# Fitting a nanobody to the strand edge of a helix-turn-helix protein

A phenylalanine near the target's N terminus offers a binder two things: backbone groups for hydrogen bonding and a ring to pack against. The target is a helix-turn-helix domain-containing protein from Bacillaceae, and the binder is a nanobody.

Target sequence: MTKFVFANVDELREFMDKEVITTSEAIEIIGCSRQNLKQLVDHKTLNPIKSTNRDRLFLRKDIEGYKKKR

Starting nanobody: QVQLQESGGGLVQSGGSLRLSCAASRNISGMILLGWYRQAPGNQRELVASIILKLFYLYVDSVKGRFTISRDIAENTVYLQMNSLNPEDTAVYYCKGEEEIRDRIYTYWGKGTQVTVSS

Predicted complex (target, then binder):
Amino acid sequence: MTKFVFANVDELREFMDKEVITTSEAIEIIGCSRQNLKQLVDHKTLNPIKSTNRDRLFLRKDIEGYKKKR
Amino acid sequence: QVQLQESGGGLVQSGGSLRLSCAASRNISGMILLGWYRQAPGNQRELVASIILKLFYLYVDSVKGRFTISRDIAENTVYLQMNSLNPEDTAVYYCKGEEEIRDRIYTYWGKGTQVTVSS
């Protein structure tokens, strides 16, 4: 698991705004269906950093890395 | 509710080290925030270090490079390793935890442990 270190809240907010993405953003980047993304998560091919009952949050770099490899 | 109990505080000479522990009454693996705050007499409680969503580590400038926050899931414990202590670090140190349950955020604080750094 990657670790990110920040000196203040503003750095953290800026990082999250740019580098943490939702399911909708992830499927647009990959070019897949919501069902396909769910399967990738269920099979642990992609690992969200946070899941709620309504959405999942991903690191952008994980999604872009998956797209590049497929 | 989650109960948090700090330990490991005390009196230490400048340049010394202390390790604070914060024992939680139940599993901390689901916490969205685990952190350490401190309050010196006459001051507001201030952030020292926190772990957010298991992977975002935040340190205030005054402790960066000297303090390390960590957690042990198996022991339900959060740690603050404090090295190169100086008198400005003297304060009551509090453990904080936050969890999300059914779209609500619940915040928990420990009772605090005194850290006193002598010159």

Numbering runs sequentially along each chain rather than following an antibody scheme. That phenylalanine is the target's F6, in a strand that the nanobody's CDR2 loop lies alongside. Every structure and every effect on binding here is a computational judgment, not a measurement. Each variant is compared with its parent, the best design so far.

## L to Y at position 55, F to Y at position 56

Problem: Is the predicted effect of these CDR2 replacements on affinity enhancing, neutral or detrimental?

Solution: Strongly detrimental, so the parent stays. Its L55 touches the target's M1 and I49, while its F56 nestles among F4, F6, L12, F15 and I49. The variant cannot be placed reliably. A hydroxyl may be unwelcome in that oily patch, but either replacement could be responsible.

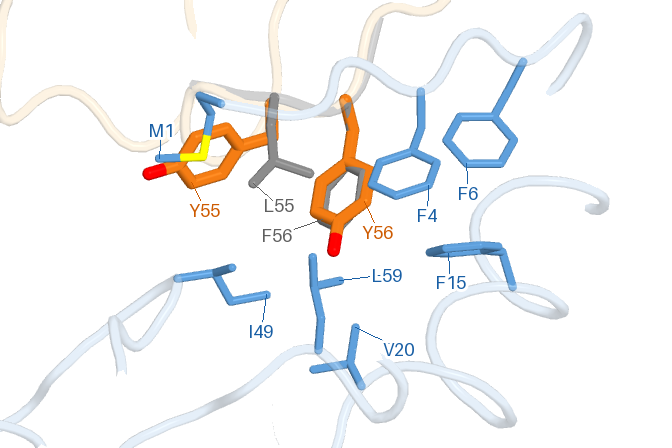
L to Y at 55 and F to Y at 56, overlaid on the parent's pose near target F4, F6 and I49, with old side chains gray, new ones orange and target residues blue. Each close-up shows one of several predicted models, with close polar atoms joined by dashes; the text follows the consensus of the predictions, so the two can differ.

## F to L at position 56

Problem: Is the computed effect of this replacement on affinity positive, negative or null?

Solution: Positive, and the variant becomes the parent. Leucine keeps the contacts with the target's F4, F6, L12 and F15, giving up I49. A smaller, more flexible hydrophobic side chain may settle more easily among those rings.

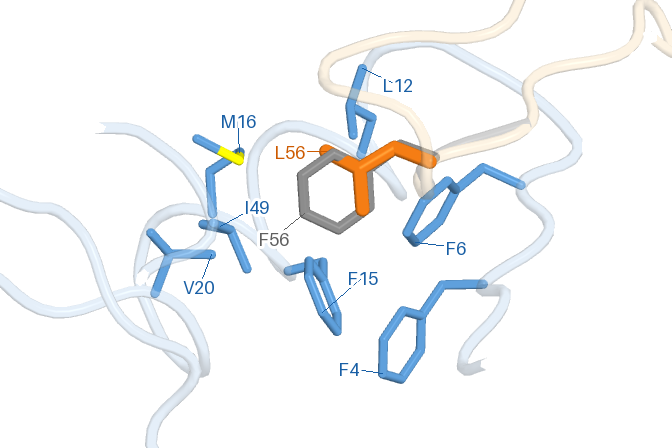
F to L at 56, with target F4, F6, L12 and F15.

## L to F at position 55, Y to V at position 59

Problem: Would these CDR2 replacements make predicted binding worse or better?

Solution: Much worse, and neither is kept. F55 adds the target's M1 and L59 to leucine's contacts with F4 and I49, and binder L58 gains A7. V59 keeps its backbone hydrogen bond to F6 but loses tyrosine's packing against V5. That loss may outweigh the gains, though the two effects cannot be separated.

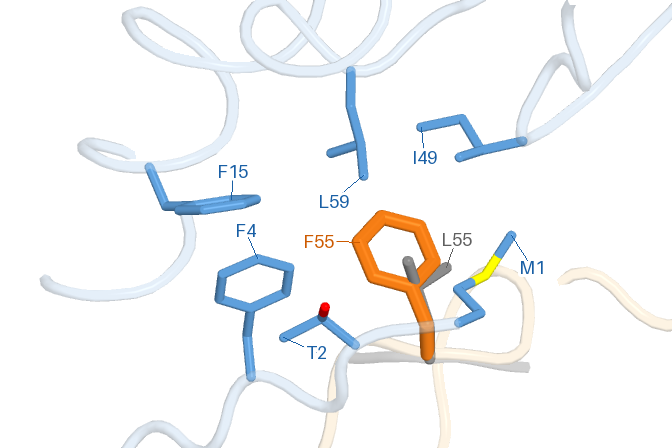
L to F at 55, with target M1, F4, I49 and L59.

## M to F at position 31

Problem: What is the expected affinity change for this CDR1 variant?

Solution: None to speak of, so methionine stays. Neither side chain touches the target consistently, which probably explains the indifference.

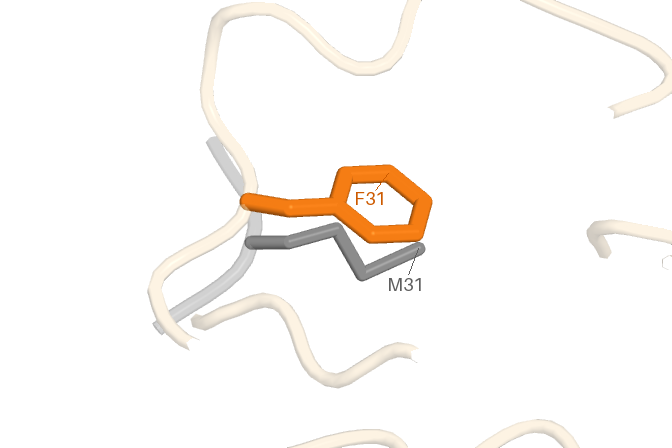
M to F at 31, with no target residue near enough to draw.

## Y to D at position 57, Y to M at position 59

Problem: If this CDR2 variant were built, would it be expected to outbind the parent?

Solution: Probably not; it falls far short and is dropped. The parent's Y57 rests against the target's K3 and V5, with backbone hydrogen bonds to F4 and F6, and Y59 also covers V5. Without them, no dependable pose emerges. The rings may shelter the backbone pairing, though this variant cannot say which matters more.

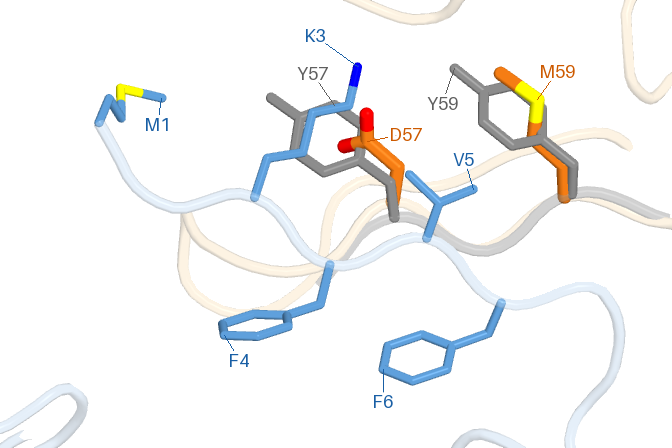
Y to D at 57 and Y to M at 59, overlaid on the parent's pose near target K3, V5 and F6.

## L to M at position 53

Problem: Does the model class this CDR2 replacement as enhancing, neutral or detrimental to affinity?

Solution: Highly detrimental, so leucine remains. It lies against the target's K50, whereas methionine leaves the binding arrangement uncertain. Leucine's branched shape may matter, but that contact hardly explains so large a drop.

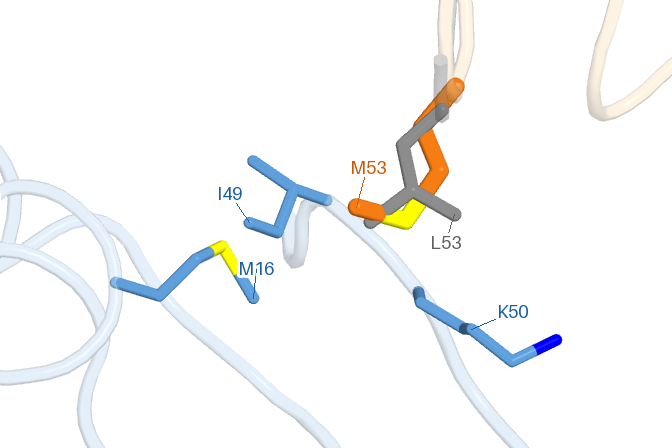
L to M at 53, with target M16, I49 and K50.

## E to D at position 100

Problem: Is the modelled effect of this CDR3 replacement on affinity positive, negative or null?

Solution: Positive, making this variant the new parent. Both acids form a salt bridge with the target's K50, and aspartate also packs against it here. Being one carbon shorter, it may hold the charge in place with less flexibility to lose.

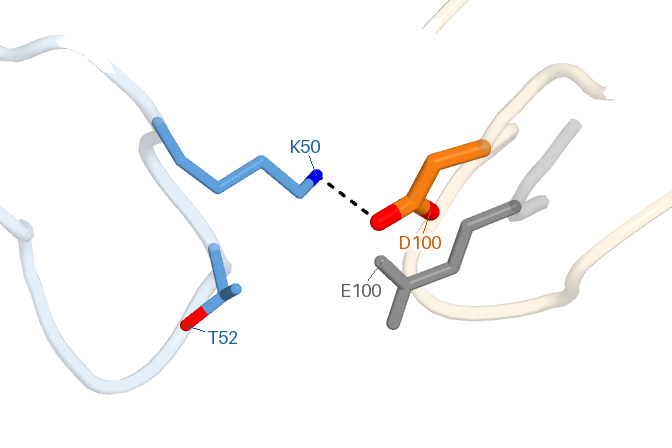
E to D at 100, with target K50 and T52.

## Y to R at position 57, D to E at position 100

Problem: Would this pair make the nanobody a worse or better binder in the prediction?

Solution: Far worse, and the parent stands. Its Y57 covers the target's K3 and V5 and its D100 pairs with K50, while the variant finds no trustworthy pose. Arginine might repel K3, but the return to glutamate may also contribute.

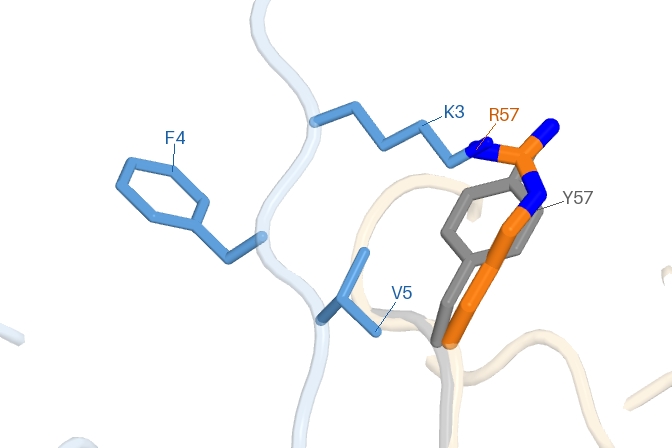
Y to R at 57, overlaid on the parent's pose near target K3, F4 and V5.

## M to F at position 31, alongside D100

Problem: What affinity change is expected from this CDR1 replacement in the current parent?

Solution: Essentially none, and it is not adopted. Position 31 again makes no lasting contact. Binder L55 picks up the target's M1, with no evident benefit.

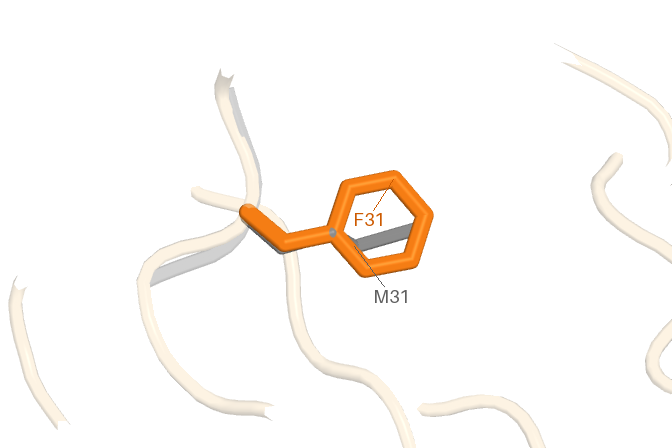
M to F at 31, with no target residue close enough to show.

## Y to D at position 59

Problem: Would this variant be predicted to beat the parent at binding?

Solution: No; it trails badly and is discarded. Tyrosine covers the target's V5 and makes a backbone hydrogen bond to F6, while aspartate yields no credible pose. Valine and methionine also appear here in much poorer variants, so the broad ring is probably valuable, although only aspartate is tested alone.

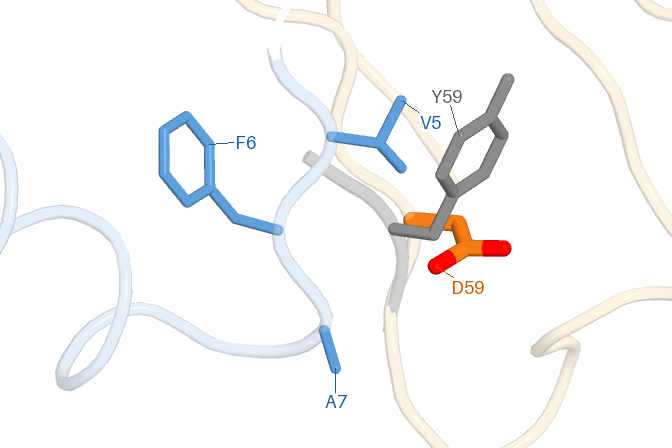
Y to D at 59, overlaid on the parent's pose near target V5, F6 and A7.

## L to W at position 58

Problem: Is this CDR2 replacement computed to be enhancing, neutral or detrimental for affinity?

Solution: Severely detrimental, so L58 stays. Leucine fits against the target's F6, N8 and V9, but the tryptophan variant cannot be positioned with confidence. The space may be shaped for a medium-sized side chain.

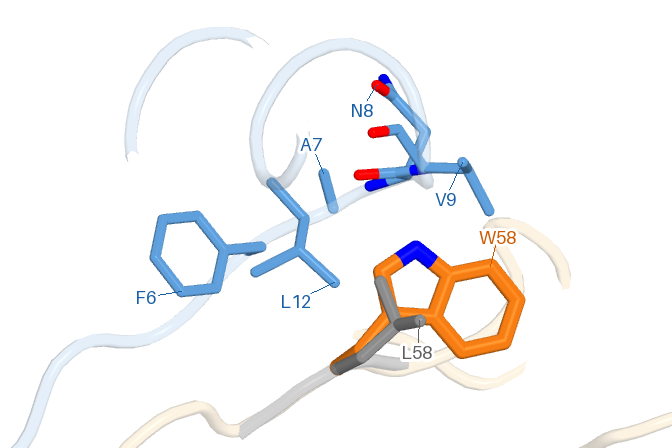
L to W at 58, overlaid on the parent's pose near target F6, N8 and V9.

## I to V at position 52

Problem: Is the predicted effect of this CDR2 replacement on affinity positive, negative or null?

Solution: Negative, and isoleucine is retained. Both side chains only graze the target's L12. Elsewhere, binder L53 gains M16, but framework K64 loses A7 and CDR3's D103 loses its hydrogen bond to the target's N53. Isoleucine may help indirectly by bracing the loop.

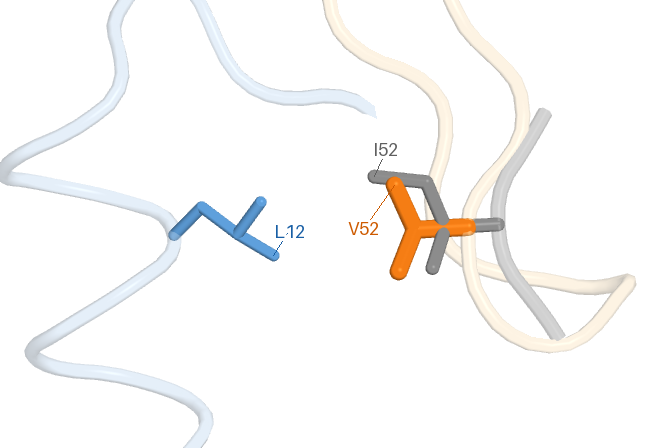
I to V at 52, with target L12.

## L to D at position 55, Y to L at position 57

Problem: Would modelled binding be worse or better with these replacements?

Solution: Much worse, so both are rejected. The parent's L55 touches the target's F4 and I49, and its Y57 covers K3 and V5; the variant has no reliable pose. A charge beside hydrophobic residues could be costly, as could losing the ring.

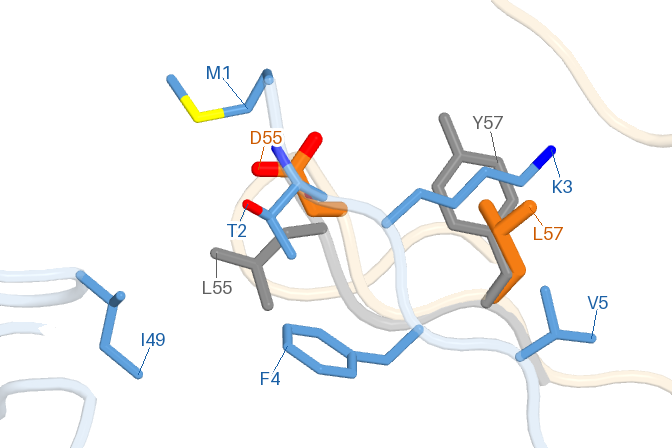
L to D at 55 and Y to L at 57, overlaid on the parent's pose near target K3, F4, V5 and I49.

## L to M at position 34, L to Q at position 55

Problem: What is the expected affinity change for this CDR1 and CDR2 variant?

Solution: An increase, and both replacements carry forward. Position 34 has no steady target contact before or after. Q55 keeps the backbone bond to the target's F4, trading leucine's packing on F4 and I49 for contact with M1 and a hydrogen bond to T2's backbone. A neutral amide plausibly suits this chain end, but M34 could be helping from within the nanobody.

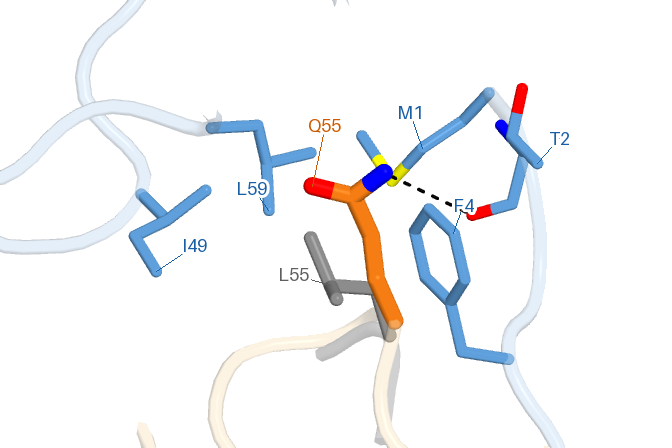
L to Q at 55, with target M1, T2 and F4.

## L to T at position 58

Problem: If built, would this variant be expected to bind better than the parent?

Solution: Probably not; it lags far behind and is set aside. Leucine touches the target's F6, N8 and V9, whereas threonine gives no convincing pose. With both a larger and a smaller, more polar side chain faring poorly, the site seems to need leucine's size and oiliness.

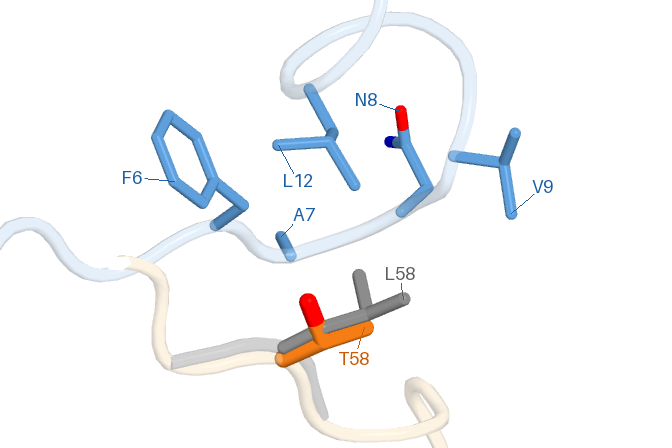
L to T at 58, overlaid on the parent's pose near target F6, N8 and V9.

## D to E at position 100

Problem: Is this replacement alone predicted to enhance affinity, leave it unchanged or harm it?

Solution: Harm it, so aspartate stays. The salt bridge to the target's K50 survives, but binder D103 stops packing against the target's N53. The longer acid may nudge CDR3 out of place, consistent with the earlier preference for aspartate.

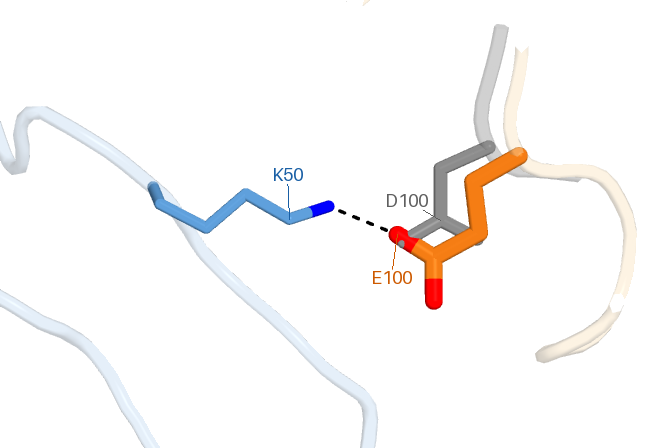
D to E at 100, with target K50.

## The resulting design

The best design carries L to M at position 34, L to Q at position 55, F to L at position 56 and E to D at position 100. Its interface is modelled with confidence, and its predicted binding is far better than the starting nanobody's.

Final nanobody: QVQLQESGGGLVQSGGSLRLSCAASRNISGMILMGWYRQAPGNQRELVASIILKQLYLYVDSVKGRFTISRDIAENTVYLQMNSLNPEDTAVYYCKGEEDIRDRIYTYWGKGTQVTVSS

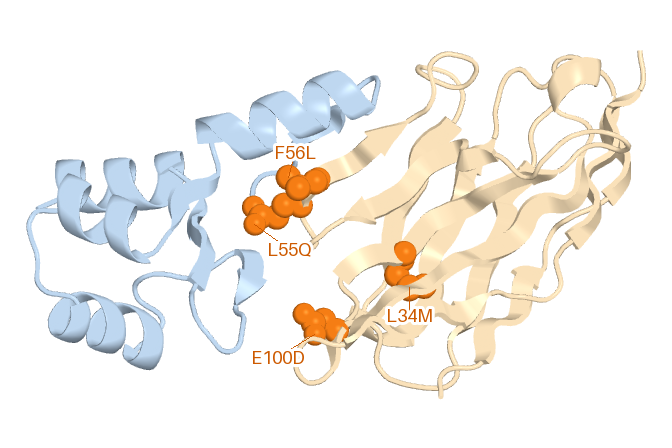
The final complex, with the target pale blue, the binder pale orange and side chains that differ from the start as orange spheres.

## What this target wants

The predictions favor a CDR2 whose backbone pairs with the target's F4 and F6 through positions 55, 57 and 59. They favor leucine at 56 for the hydrophobic patch, leucine at 58 beside V9, and tyrosines at 57 and 59 over V5. Glutamine at 55 appears to suit the N terminus, though it is tested only together with M34.

Around the target's K50, the favored binder packs with I32 and L53 and supplies a short acid, D100. Binder D103 and K64 add contacts with the target's N53 and A7.

The predictions discourage tryptophan or threonine at 58, aspartate at 59, methionine at 53, valine at 52 and glutamate at 100. Replacing Y57 or putting a ring or an acid at 55 also looks risky, although that evidence comes only from paired replacements.